# Minibinder variants against a Pseudomonas SOS response-associated peptidase

The target is an SOS response-associated peptidase from Pseudomonas.

Target sequence: MCGRFVQAAAPGAYVKPLSLQGELFGEVSDTQIERYNVAPSTAVWVLTSEEGGARSQTLRWGWAPHWVKGGKPPAINARAETLWTSKYWSAARHHRLIVPADGWYEWVAAEGKQPYYIHATNQAPLFFAAVGLYPTQTRVEQNDDGFAIVTGAADAGLLNIHDRRPLVLPPAVATEWLDNATPTERIEEIAALSGLAADAFTWHQVGKPVGNVKNQGESLIEAST

Starting binder sequence: LTYEELLEAYEQLKKEDGGSDIGSFEDFLDEVEEYYSYALGDDFDEEMEELFDRFREEYKNRR

Predicted structure:
């Protein structure tokens, strides 16, 4: 499960590699976001699908359909294998967004819950595929707006996991994901086949202070060993 | 957060989504617990862990 990540660069630095087509609605600041410990239920800067382009906005991390009973918290991940067929996702699956990030954290249970920071080997931004509900030119903000990060099975060789990992898209594929005109069949293919493989990432141990959701700052991603 | 609320949510999800990847109730509880461990971080303390263990035990005892 992807449950903590880093979004520290300026929005403009995330947009640049994407070469977006059409209009980019919303403000794209040149001020660094500086979030080294992004947690579930918080508002995250995202790029959402929009007729005629894309939209820069903030959106809550977590989504649930209105019919789910209140005992389950909102989902923060959507499994690519069931995204297209699950009743849970029927309202959200056609509303795509991209979550730019610098990297994410994983806790290795076999190492006493040792946190690791995972990022691109070339230091490039990561683009998480996501789905949700959000404001558009034709839809006003709703209380239940939010998103979940698409996940797939973890590849052999990724850190501590042979379970789940975020679907991380190359920039050109992230642009296809975001484009409302991209055919559904292509979107399903992207979710199944087009994520970056484990060899695109590197990782290192970080200090346990990242465990406290109130801790922030660049020191959180520094190697601890 | 109560056992009855979680069980109702689980049974609803299993019923409504025939292709659900939730699995067993224990798998569902593991997912809910993992959400709170990420969202609360260090504030997800030993009492919270014990609460989920009591939910698992309560479910076993109904079977």
């Amino acid at each position: 499960m992807c449950g903590r990540f880093v979004q520290a660069a300026a929005p403009g630095a995330y947009v640049k590699p994407l070469s977006l087509q059409g209009e980019l609605f919303g403000e794209v600041s040149d001020t660094q976001i500086e979030r080294y410990n992004v947690a579930p239920s918080t508002a995250v800067w995202v790029l959402t699908s929009e007729e005629g382009g894309a939209r820069s906005q903030t959106l809550r991390w977590g989504w649930a359909p209105h019919w789910v009973k209140g005992g389950k918290p909102p989902a923060i991940n959507a499994r690519a294998e069931t995204l297209w067929t699950s009743k849970y996702w029927s309202a959200a699956r056609h509303h795509r967004l991209i979550v730019p990030a610098d990297g994410w954290y994983e806790w290795v249970a076999a190492e006493g819950k040792q946190p690791y920071y995972i990022h691109a080997t070339n230091q490039a931004p990561l683009f998480f595929a996501a789905v949700g509900l959000y404001p558009t030119q034709t839809r006003v903000e709703q209380n239940d707006d939010g998103f979940a990060i698409v996940t797939g099975a973890a590849d052999a060789g990724l850190l501590n996991i042979h379970d789940r990992r975020p679907l991380v898209l190359p920039p050109a594929v992230a642009t296809e994901w975001l484009d409302n005109a991209t055919p559904t069949e292509r979107i399903e293919e992207i979710a199944a086949l087009s994520g970056l493989a484990a060899d695109a990432f590197t990782w290192h141990q970080v200090g346990k202070p990242v465990g406290n959701v109130k801790n922030q700052g660049e020191s959180l991603i520094e190697a601890s060993t | 957060l109560t056992y009855e609320e979680l069980l109702e949510a689980y049974e609803q999800l299993k019923k409504e989504d025939g292709g659900s990847d939730i699995g067993s109730f224990e798998d569902f509880l593991d997912e809910v617990e993992e959400y709170y461990s990420y969202a609360l971080g260090d504030d997800f303390d030993e009492e919270m862990e014990e609460l989920f263990d009591r939910f698992r035990e309560e479910y076993k005892n109904r079977r």

Every structure and affinity outcome here is a prediction from a modeled interface, not a measurement.

## 1. p.Ala39Gly

This mutation in the binder's second helix is expected to reduce affinity sharply relative to the starting design, our first reference. Ala39 rests against target Pro40, whereas the glycine variant cannot be placed on the target with confidence. Glycine removes the contacting methyl group and favors helices less, and either effect could be responsible. Ala39 stays.

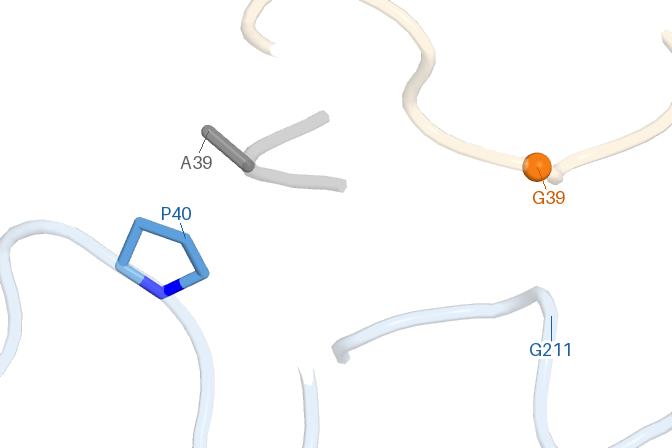
Binder mutation p.Ala39Gly, laid onto the reference pose near target Pro40 and Gly211, with the old side chain gray, the new one orange and target residues blue. The close-ups each come from a single predicted structure, whose polar contacts are dashed; the discussion ignores those that don't recur across predictions.

## 2. p.Tyr36Asn

Asparagine at this second-helix position is expected to reduce affinity. Tyr36 packs against target Pro73, a natural partner for an aromatic ring, while the shorter, polar Asn36 makes no lasting contact. Elsewhere, binder Glu8 loses its salt bridge to target Lys69, and binder Asp17 its packing against target Ser86. The reference keeps tyrosine.

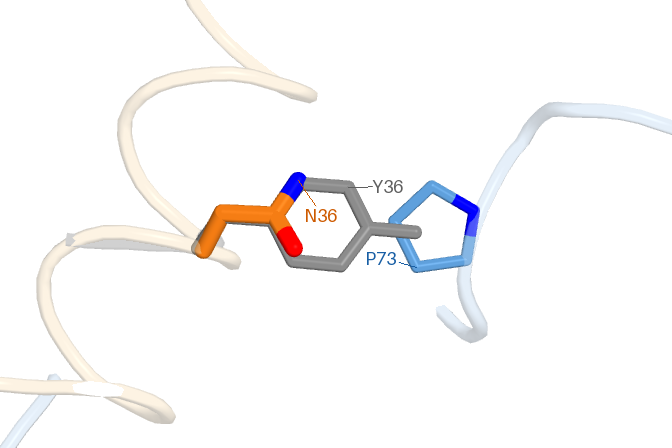
Binder mutation p.Tyr36Asn beside target Pro73.

## 3. p.Glu31Gln

Affinity is expected to hold steady when this second-helix acid becomes an amide. Glu31 only grazes target Met1, and Gln31 has no consistent partner, so the charge seems to matter little. A few contacts shift elsewhere without changing the outcome, and the mutation is not adopted.

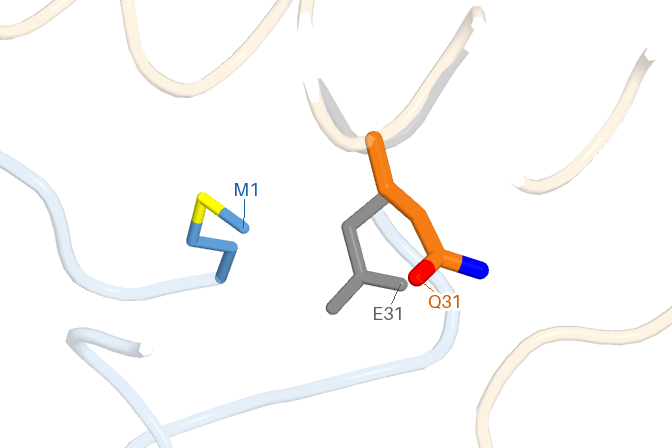
Binder mutation p.Glu31Gln near target Met1.

## 4. p.Leu13Ala

Shortening this side chain in the first helix is expected to reduce affinity. Leu13 nestles against target Trp67, Lys72 and Tyr88, and Ala13 maintains none of those contacts. Two aromatic residues and a lysine's hydrocarbon stem offer a nonpolar surface that a methyl group probably cannot reach. Leucine remains.

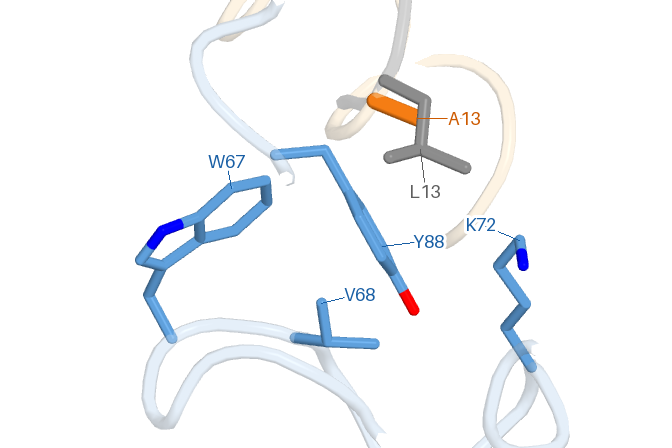
Binder mutation p.Leu13Ala among target Trp67, Val68, Lys72 and Tyr88.

## 5. p.Ala9Ser

Serine at this first-helix position is expected to enhance affinity. Ala9 simply touches Gly71 in a target loop. Ser9 hydrogen-bonds to that loop's backbone at Lys69, Gly71 and Lys72, and also packs against Lys72. A hydroxyl on so short a side chain can plausibly satisfy exposed backbone groups without crowding them.

Nearby, binder Glu5 gains a backbone hydrogen bond with target Gly71, and binder Gln12 reaches target Val68, although binder Glu8 gives up its salt bridge to target Lys69. This variant becomes the reference.

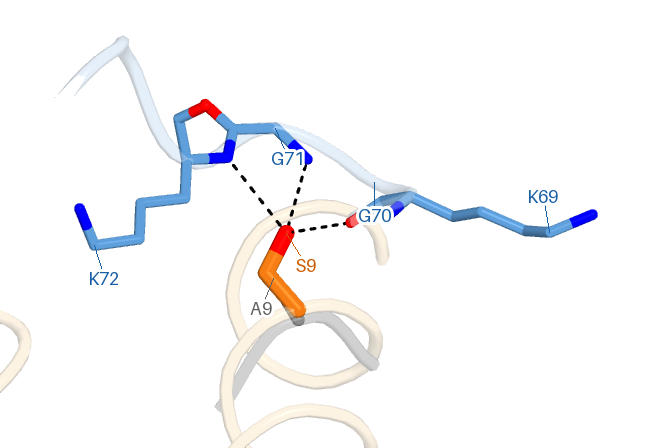
Binder mutation p.Ala9Ser beside target Lys69, Gly70, Gly71 and Lys72.

## 6. p.Gln12Met

This first-helix mutation is expected to leave affinity essentially unchanged. Gln12 packs against target Trp67, Val68 and Lys69 and hydrogen-bonds to the backbone of Trp67 and Lys69. Met12 keeps the packing but loses the hydrogen bonds, which suggests that they add little net benefit. The reference retains glutamine.

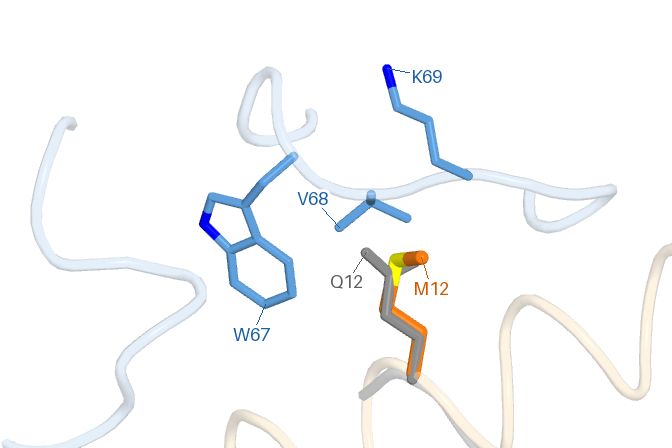
Binder mutation p.Gln12Met against target Trp67, Val68 and Lys69.

## 7. p.Tyr35Ile

No appreciable change in affinity is expected from isoleucine here in the second helix. Tyr35 covers target Pro40, Pro73 and Ile76; Ile35 keeps the latter two and exchanges Pro40 for Met1. Binder Glu31 also forms a salt bridge with target Lys72. This nonpolar patch appears to accept a branched side chain as well as a ring. Tyr35 stays.

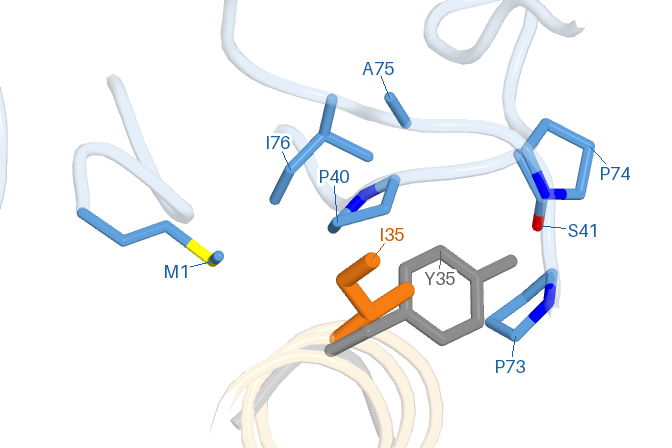
Binder mutation p.Tyr35Ile with target Met1, Pro40, Ser41, Pro73, Pro74, Ala75 and Ile76.

## 8. p.Leu13Gln

With glutamine at position 13, a large reduction in affinity is expected. Leucine's contacts with target Trp67, Lys72 and Tyr88 give way to contacts with Trp67 and Val68. Binder Glu5 and Ser9 both lose their hydrogen bonds to target Gly71, and Ser9 also loses its bond to Lys72. A new salt bridge from binder Glu31 to that lysine does not make up the difference.

Taken with the alanine variant, this suggests that the site needs both bulk and nonpolar character. Leu13 is retained.

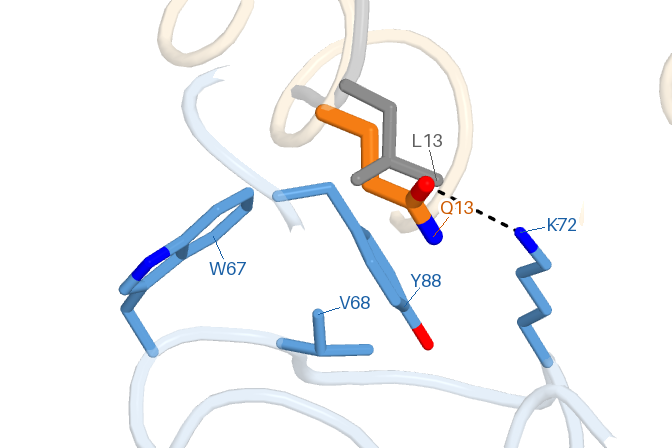
Binder mutation p.Leu13Gln among target Trp67, Val68, Lys72 and Tyr88.

## 9. p.Glu16Arg

Reversing this charge in the first helix is expected to have little effect on affinity. Glu16 leans on target Trp67 and forms a salt bridge with target Lys87, while Arg16 keeps only the tryptophan contact. The ion pair may be worth little because water competes well for surface charges. The reference is unchanged.

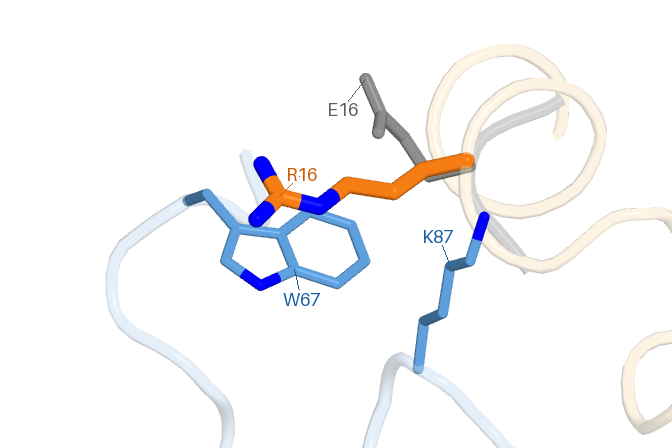
Binder mutation p.Glu16Arg near target Trp67 and Lys87.

## 10. p.Gln12Glu

The glutamate variant is expected to match the reference in affinity. Glu12 still touches target Trp67 but loses glutamine's backbone hydrogen bonds and its packing against Val68 and Lys69. Binder Glu16 gains some packing against target Lys87. Since amide, nonpolar and acidic side chains fare alike, position 12 looks tolerant despite its place in the interface. Gln12 remains.

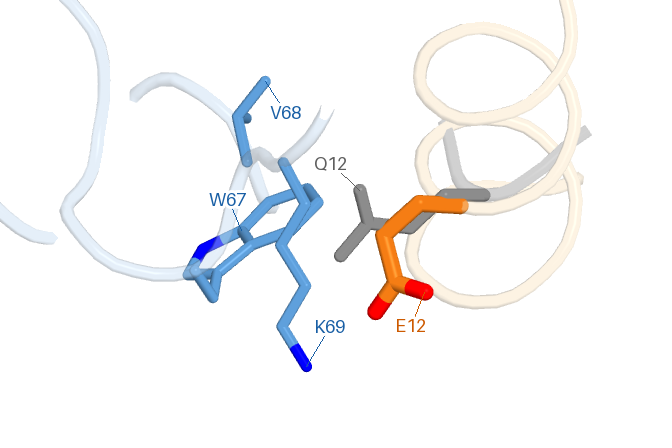
Binder mutation p.Gln12Glu against target Trp67, Val68 and Lys69.

## 11. p.Tyr38Ser

This second-helix mutation is expected to reduce affinity severely. Tyr38 packs against target Met1, Gly3, Pro40 and Trp107, hydrogen-bonds to the Met1 backbone, and uses its own backbone to bond with target Arg4. With Ser38, the model finds no reliable binding arrangement. The ring is probably an anchor that so small a residue cannot replace, and tyrosine is kept.

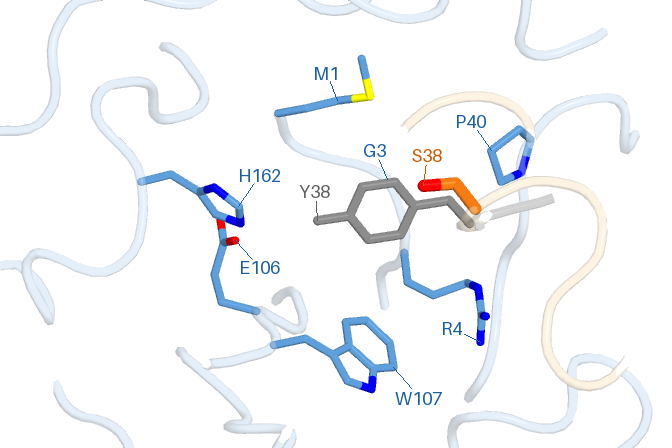
Binder mutation p.Tyr38Ser, laid onto the reference pose among target Met1, Gly3, Arg4, Pro40, Glu106, Trp107 and His162.

## 12. p.Gly19Asn

Affinity is expected to stay about the same with asparagine in the loop after the binder's first helix. Neither Gly19 nor Asn19 makes a sustained contact with the target. Asparagine can often adopt the backbone angles that glycine takes in turns, which may explain the tolerance. The mutation is not carried forward.

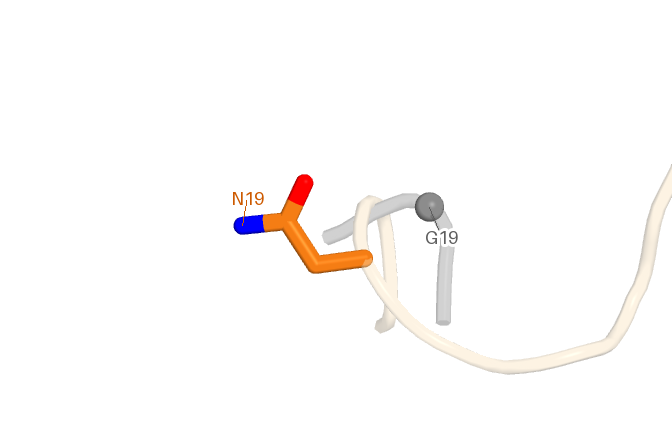
Binder mutation p.Gly19Asn, with no target residue close enough to be drawn.

## 13. p.Tyr38Phe

Phenylalanine at position 38 is expected to reduce affinity. Phe38 preserves the packing against target Met1, Gly3, Pro40 and Trp107, along with the backbone bond to Arg4, but loses the hydrogen bond to the Met1 backbone. Because only the hydroxyl is removed, that group appears to contribute. The steeper predicted loss with serine suggests that the ring matters too. Tyr38 stays.

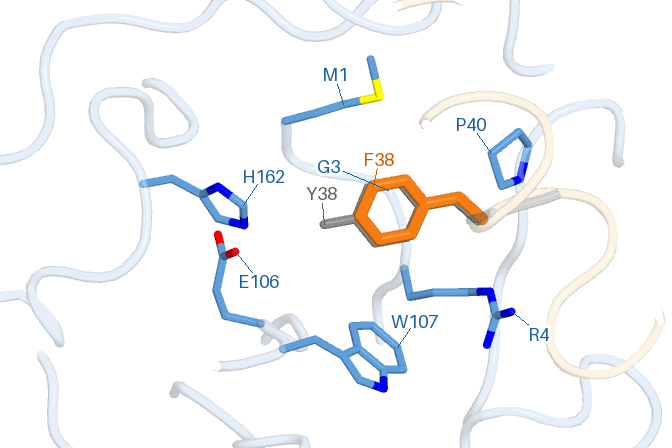
Binder mutation p.Tyr38Phe among target Met1, Gly3, Arg4, Pro40, Glu106, Trp107 and His162.

## 14. p.Ser9Leu

Placing leucine at position 9 is expected to reduce affinity greatly. Leu9 still packs against target Lys72 but cannot make serine's hydrogen bonds to the loop backbone. Binder Glu5 and Leu6 also lose contact with target Gly71, as does binder Gln12 with target Val68. Alanine also lacks a hydroxyl yet sits against Gly71, so leucine's bulk probably adds to the damage by displacing the loop. The reference keeps Ser9.

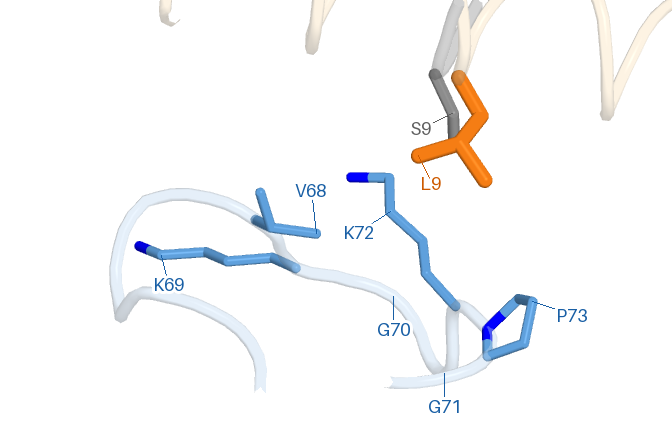
Binder mutation p.Ser9Leu beside target Val68, Lys69, Gly70, Gly71, Lys72 and Pro73.

## 15. p.Glu5Gly

Glycine near the start of the first helix is expected to enhance affinity. Glu5 and Gly5 make the same backbone-to-backbone hydrogen bond with target Gly71, so the contacts do not explain the gain. Removing the side chain might let the two backbones meet more comfortably, but this is conjecture. The variant becomes the reference.

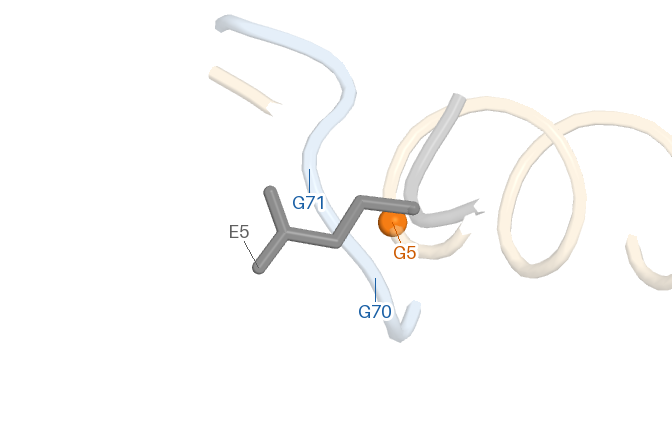
Binder mutation p.Glu5Gly beside target Gly70 and Gly71.

## The resulting design

The best design overall carries p.Glu5Gly and p.Ala9Ser. Its interface is modeled with confidence, and together the mutations are expected to enhance affinity over the starting binder.

Final binder sequence: LTYEGLLESYEQLKKEDGGSDIGSFEDFLDEVEEYYSYALGDDFDEEMEELFDRFREEYKNRR

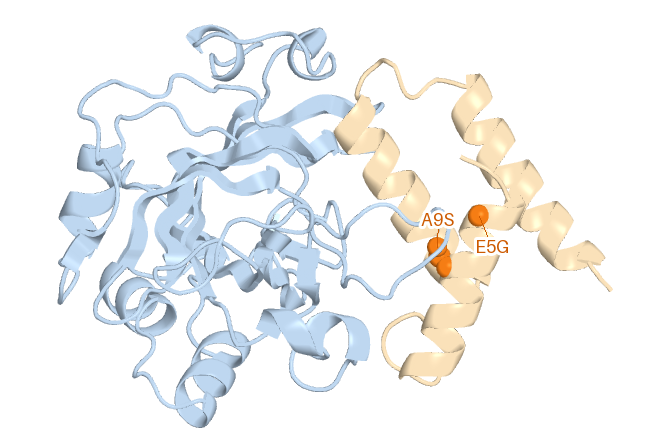
The final complex, with the target pale blue, the binder pale orange and side chains that differ from the start shown as orange spheres.

## What this target wants

Along the target loop from Trp67 to Lys72, the predictions favor small residues in the binder's first helix: glycine at position 5, and serine at position 9 to hydrogen-bond with the loop backbone. Beside them, position 13 needs nonpolar bulk, supplied by leucine, against target Trp67, Lys72 and Tyr88.

In the second helix, the predictions favor tyrosine at position 38, with both ring and hydroxyl, against the target's N-terminus, Pro40 and Trp107. They also favor keeping Ala39 against target Pro40 and Tyr36 against target Pro73, while position 35 accepts tyrosine or isoleucine.

Binder positions 12, 16, 19 and 31 tolerate the substitutions tried, even where a hydrogen bond or salt bridge disappears. The changes predicted to cost affinity, and so to avoid, are bulk at position 9, a tiny or polar side chain at 13, a short polar one at 36, loss of the ring or hydroxyl at 38, and glycine at 39.